# Designing a minibinder against Hfq

A phenylalanine on a loop, next to a lysine and an aspartate, marks this site on the RNA-binding protein Hfq from Paenibacillus.

Target sequence: MAPTKAELIQDRRLNTLRKNRAICTIIIMNGARIKGTIDAFDKFVVLIRESKSKQYLIYKHAISTIVTDTAVEFDS

Starting minibinder, 88 residues: GPAPYDYAAVQFRRDGRFHVLILRRESGRAAGTPPAPGDEFEVVVSAPYATRAEAIRARRAALRELGARLLRPLSPDEEEDAFEELVD

In silico complex, binder last:
Amino acid sequence: MAPTKAELIQDRRLNTLRKNRAICTIIIMNGARIKGTIDAFDKFVVLIRESKSKQYLIYKHAISTIVTDTAVEFDS
Amino acid sequence: GPAPYDYAAVQFRRDGRFHVLILRRESGRAAGTPPAPGDEFEVVVSAPYATRAEAIRARRAALRELGARLLRPLSPDEEEDAFEELVD
Repeated sequence: MAPTKAELIQDRRLNTLRKNRAICTIIIMNGARIKGTIDAFDKFVVLIRESKSKQYLIYKHAISTIVTDTAVEFDS
Repeated sequence: GPAPYDYAAVQFRRDGRFHVLILRRESGRAAGTPPAPGDEFEVVVSAPYATRAEAIRARRAALRELGARLLRPLSPDEEEDAFEELVD
């Protein structure tokens, strides 16, 4: 099944955040928050890292929003 | 082994190769429940392959060898479509 325009935009944002190692807070539909950096993602899931030993797996369909802490998230 | 695990997989393309990650968490009393904040997954398989078909075959073989049931099984069409491009 072909991705929607919204899915393509989300994936581009996820990739930018991943490659820049941006510290993100992912907010789940139920209000839960996971803070870390994005290690990888596929069509269905995002793998986020809180620390060297702690990784979390988040279903994309459960994500309400992704926030970053500062403007230093941009490439330069 | 006797330690029960819940498994998950992540598929992506990077630098012209098809990568497969297989991760697991200890099931405990919450076996089979969706991932939640505080669940710690460890990577138990991480490998690149030259083609998508090769990666899918390897993923299936690794899951079979582990005796793994995924928290979210993929249909064959979803297996083909799961890979996302990770651009550095």

All structures and binding changes here are computed predictions, with no measurement to confirm them.

Each mutant is compared with the template, the best design so far, and its edits carry forward only where stated. Target residues are introduced by "Hfq", as in Hfq F44, that loop phenylalanine. All others belong to the binder.

## The first strand, second helix and loops

Q: Should V10->L/R72->I be considered a gain-of-binding mutant?

A: No, it is predicted to lose binding heavily. In the template, V10 on the first strand rests against Hfq F41, D42 and V45, while loop residue R72 lies against Hfq F44 and Y59. The mutant cannot be placed reliably, so contacts cannot show which edit hurts.

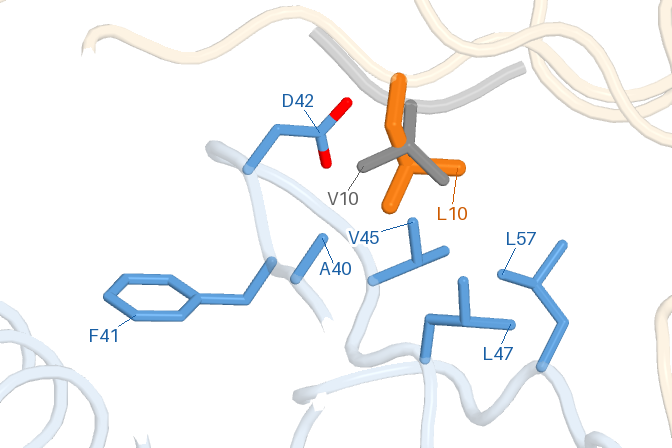
V10->L, with the old side chain gray, the new one orange, and target residues including Hfq F41, D42 and V45 blue. Here and below, any dashes link polar atoms that lie close in one sampled model; only those that persist from model to model count as bonds in the text.

Q: Should I expect A36->L/A82->G to boost binding?

A: No, expect a steep decline. Loop position 36 makes no lasting contact either way. A82, in the second helix, touches Hfq F44 and bonds backbone to backbone with Hfq K43. Glycine does neither, perhaps because its flexibility loosens the helix, and the first strand also loses contacts.

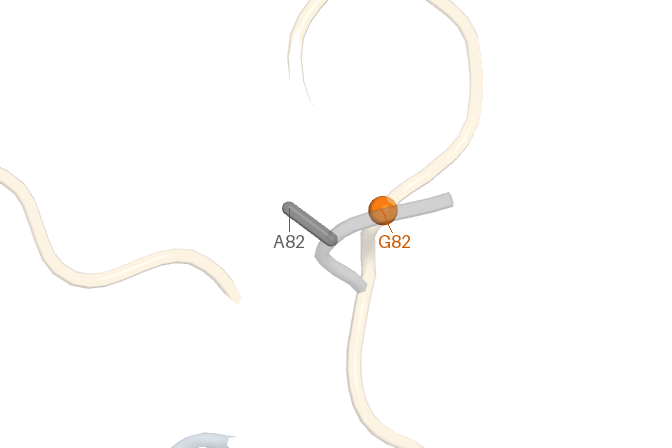
A82->G, with the old binder laid onto the new pose and no Hfq residue near enough to draw.

Q: How should V10->P/A82->V rank against the template?

A: Far below it in predicted binding, with no dependable pose. Proline lacks the backbone NH used in strand pairing, and branched valine suits a helix less than alanine does. Either could disturb the contacts around Hfq F41 to V45.

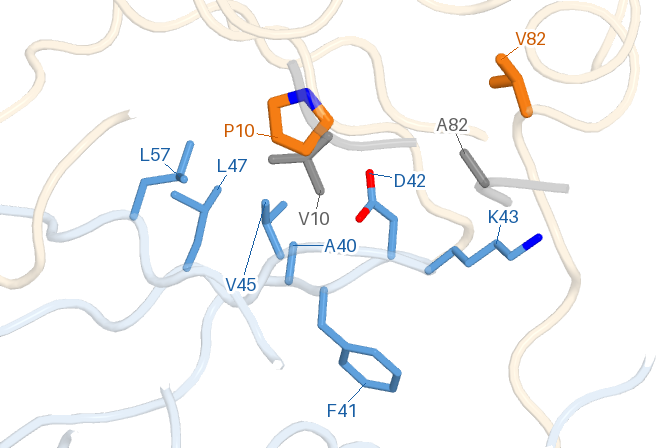
V10->P/A82->V near Hfq F41, D42, K43 and V45.

Q: What's the binding verdict on Q11->Y/V87->Y?

A: Favorable: stronger predicted binding. The backbone hydrogen bonds persist, from position 11 to Hfq D42 and from position 87, in the tail, to Hfq N15 and R18. Y11 trades glutamine's side-chain bond for packing on Hfq D42, and Y87 adds packing on Hfq N15. Either ring may help by covering more surface. This becomes the template.

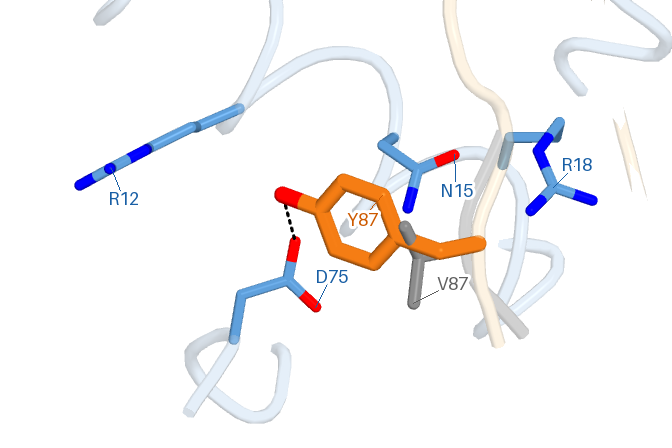
V87->Y beside Hfq R12, N15, R18 and D75.

Q: Does A82->E/L86->Y count as a gain in binding?

A: No, a large loss is predicted. E82 gives up alanine's backbone bond to Hfq K43 and brings negative charge near Hfq D42, while D81 loses its salt bridge to Hfq K43. These costs may outweigh the new hydrogen bond from tail residue Y86 to the Hfq F41 backbone.

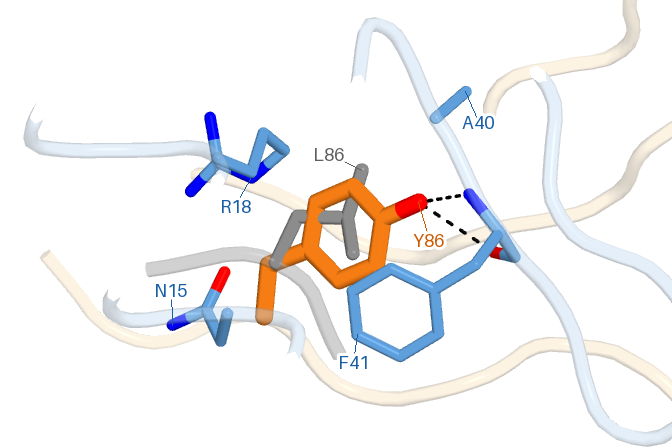
L86->Y among Hfq N15, R18, A40 and F41.

## The sheet and its flanks

Q: Is E40->L/R72->M likely to boost binding?

A: No, expect a sharp decline. In the template, loop residue E40 lies against Hfq K54 and Y56, and R72 against Hfq Y59. Both edits replace charge with a hydrophobic chain, but without a trustworthy pose the cause stays open.

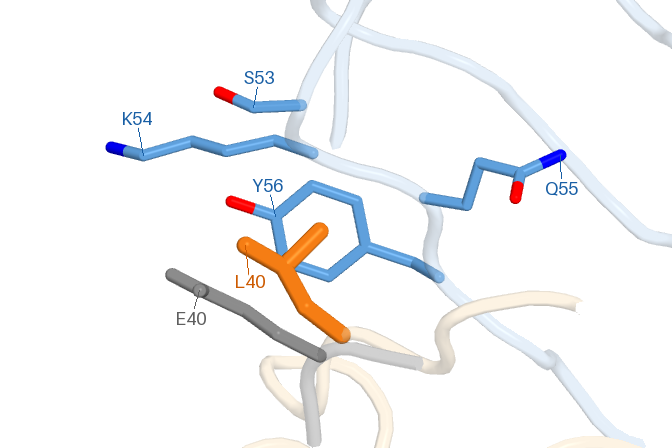
E40->L laid onto the earlier pose, beside Hfq K54, Q55 and Y56.

Q: Where does V10->M/L21->F rank against the template?

A: Far below it, by prediction. M10 reaches beyond valine's partners to Hfq A40, V45, L47 and L57. On the second strand, F21 presses on Hfq L47, which leucine only grazed. Yet Y11, A82 and L86 all lose packing, suggesting that extra bulk in the sheet displaces contacts elsewhere.

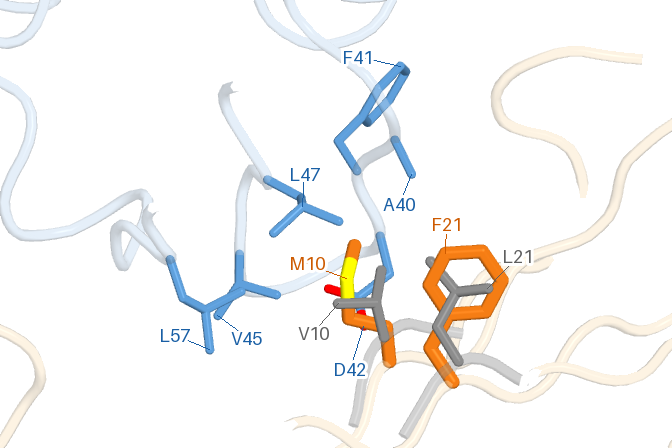
V10->M/L21->F facing Hfq A40, V45, L47 and L57.

Q: What's the verdict on F41->R/D81->E?

A: Unfavorable: much weaker predicted binding, with no reliable placement. The binder's F41, on the third strand, pairs its backbone with Hfq Q55 and packs against Hfq L57, a hydrophobic partner that probably suits arginine poorly. Lengthening D81 might also upset its salt bridge with Hfq K43.

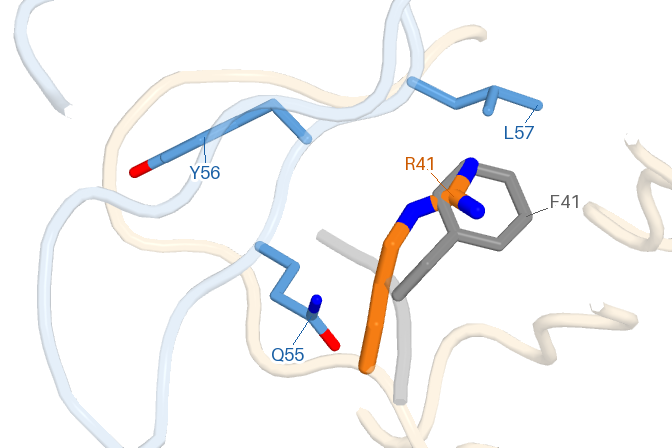
The binder's F41->R laid onto the earlier pose, beside Hfq Q55, Y56 and L57.

Q: Is F12->V/L21->V a gain-of-binding mutant?

A: No, modelled binding falls sharply, and the pose is uncertain. In the template, F12 covers Hfq A40 and L21 brushes Hfq A40 and L47. Shrinking both strand residues may leave a gap at the interface or within the binder's own fold.

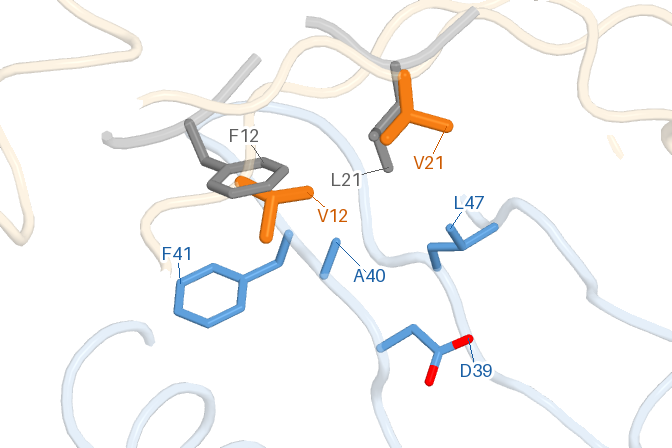
F12->V/L21->V near Hfq D39, A40, F41 and L47.

## The tail and the surrounding interface

Q: Should I expect L86->N/Y87->E to boost binding?

A: Yes, a boost is predicted. N86 keeps leucine's packing on Hfq R18 and F41, leaves Hfq A40, and adds hydrogen bonds to Hfq R18 and the Hfq F41 backbone. E87 loses the ring's packing but retains its backbone bonds. A polar, acidic tail plausibly suits the positive Hfq R18. Both edits enter the template.

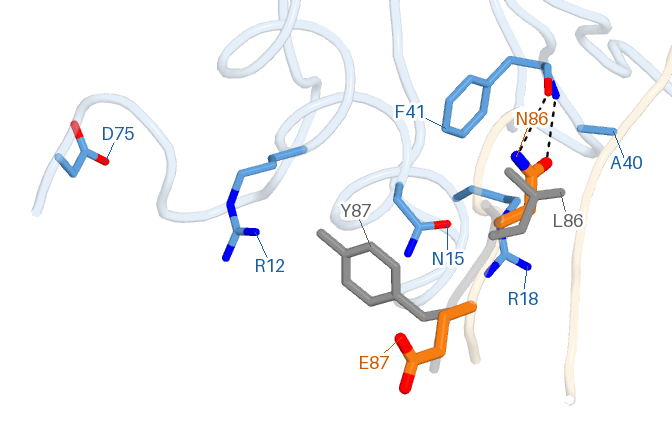
L86->N/Y87->E beside Hfq N15, R18, A40 and F41.

Q: How should E40->V/E84->T rank against the template?

A: Above it in predicted binding. E84 holds a negative charge near Hfq D11. Threonine removes that likely repulsion, packs against the aspartate and hydrogen-bonds to the Hfq K43 backbone. V40 keeps contact with Hfq Y56 but leaves Hfq K54. Neither edit is tested alone, and both carry forward.

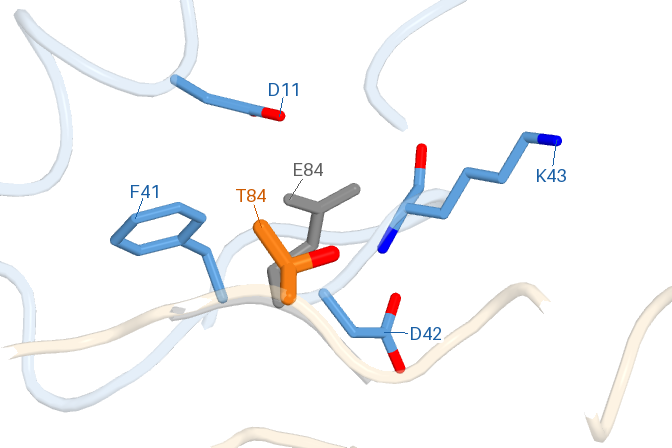
E84->T among Hfq D11, F41, D42 and K43.

Q: What's the binding verdict on Y11->R/A82->V?

A: Unfavorable: far weaker modelled binding, in a different pose. Arginine might seem a natural partner for Hfq D42, but R11 loses tyrosine's hold there and finds no stable replacement. V82 merely skims Hfq D42, without alanine's contacts to Hfq K43 and F44.

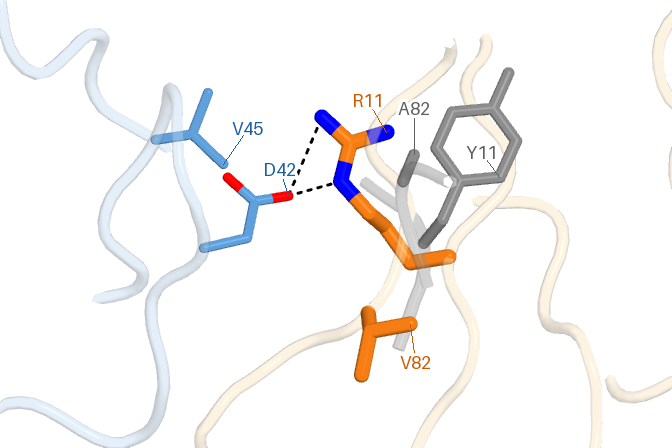
Y11->R/A82->V near Hfq D42 and V45, with the old binder laid onto the new pose.

Q: Should A8->H/E87->T be considered a gain in binding?

A: No, it is predicted to lose binding. On the first strand, A8 hardly reaches Hfq L57, whereas H8 packs there and hydrogen-bonds to Hfq Y59. T87 keeps the backbone bonds. Losing the tail charge, or V10's contact with Hfq F41, may matter, but the contacts give no clear explanation.

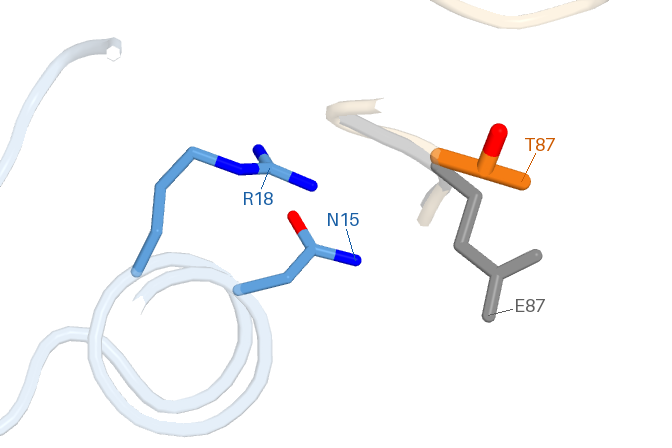
E87->T beside Hfq N15 and R18.

Q: Would E78->S/E85->P boost binding?

A: No, expect a large decline. Helix residue E78 leans on Hfq F44, a contact the shorter serine loses. Position 85 touches the target only lightly either way, but proline may redirect the tail. The pose shifts, and V10 leaves Hfq F41, D42 and V45 for Hfq L57.

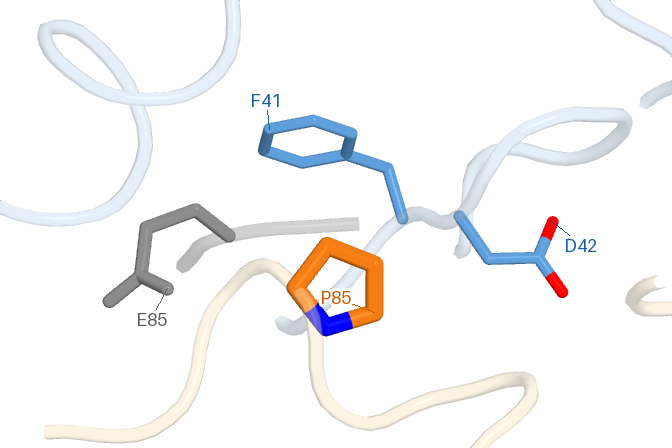
E85->P beside Hfq F41 and D42.

Q: Where should R14->A/E87->L rank against the template?

A: Far below it in predicted binding. A14 removes a positive charge on the first strand near Hfq R18, which looks helpful. However, L87 packs on Hfq D11 and F41 and loses the backbone bond to Hfq N15. The hydrophobic side chain may draw the tail out of position.

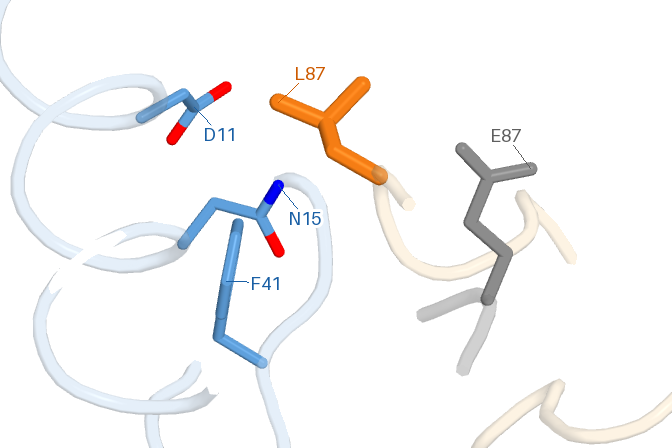
E87->L near Hfq D11, N15 and F41, with the old binder laid onto the new pose.

Q: What's the verdict on Y11->L/L23->F?

A: Unfavorable: much weaker computed binding. L11 keeps the backbone bond to Hfq D42 but loses tyrosine's packing. On the second strand, F23 adds Hfq L57 to leucine's contact with Hfq L47, while the binder's F41 loses its backbone pairing with Hfq Q55. The larger ring may wedge the sheets apart.

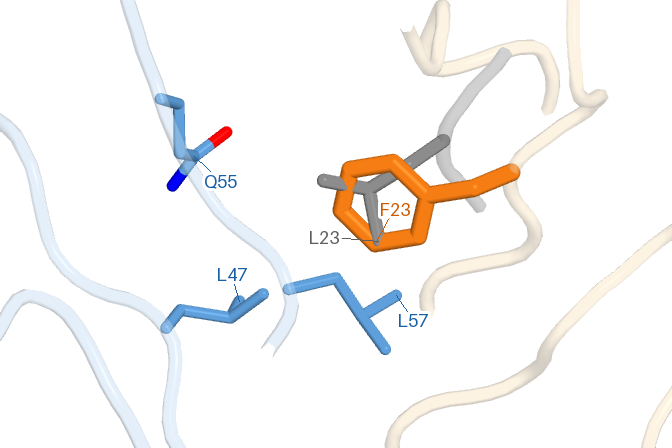
L23->F facing Hfq L47, Q55 and L57.

Q: Is T84->N/N86->L a gain-of-binding mutant?

A: No, a heavy loss is predicted. The hydrogen bonds from these positions to Hfq R18, F41 and K43 vanish. N84 only brushes Hfq D42, and L86 packs on Hfq A40 alone. This supports the idea that small, precisely placed polar groups anchor the tail.

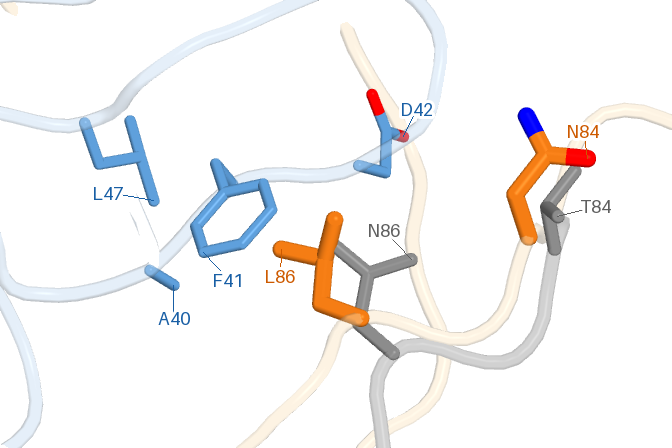
T84->N/N86->L near Hfq A40, F41 and D42, with the old binder laid onto the new pose.

## The whole interface

The best design carries Q11->Y/E40->V/E84->T/L86->N/V87->E. It ranks far above the start in predicted binding, with a confidently modelled interface.

Final sequence: GPAPYDYAAVYFRRDGRFHVLILRRESGRAAGTPPAPGDVFEVVVSAPYATRAEAIRARRAALRELGARLLRPLSPDEEEDAFTENED

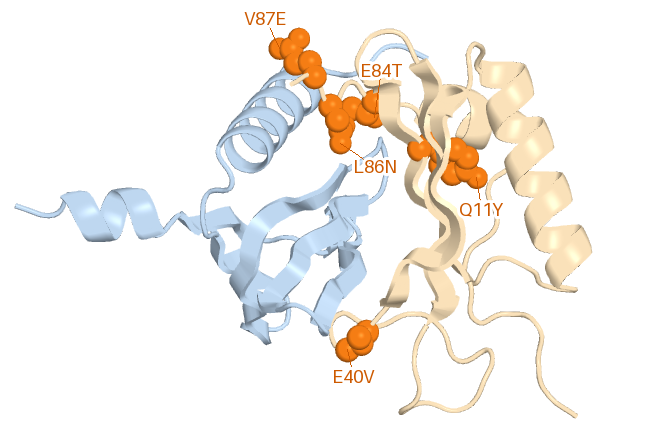
The final complex, with Hfq pale blue, the binder pale orange and side chains that differ from the start as orange spheres.

Because edits come in pairs, preferences at single positions are inferences. The predictions favor a polar tail: T84 and N86 bonding to the backbone of Hfq K43 and F41, the backbone at 87 meeting Hfq N15 and R18, and acidic D88 pairing with Hfq R18. Around Hfq F44, they favor small A82, with packing from L74 and E78.

Across the sheet, they favor compact V10, leucines at 21 and 23, and aromatic rings at 11, 12 and 41, with the backbone pairing to Hfq Q55 intact and R72 against Hfq Y59. They disfavor added bulk at 10, 21 or 23, acidic side chains near Hfq D11 or D42, proline at 10 or 85, and leucine at 86 or 87, particularly where new packing displaces existing hydrogen bonds.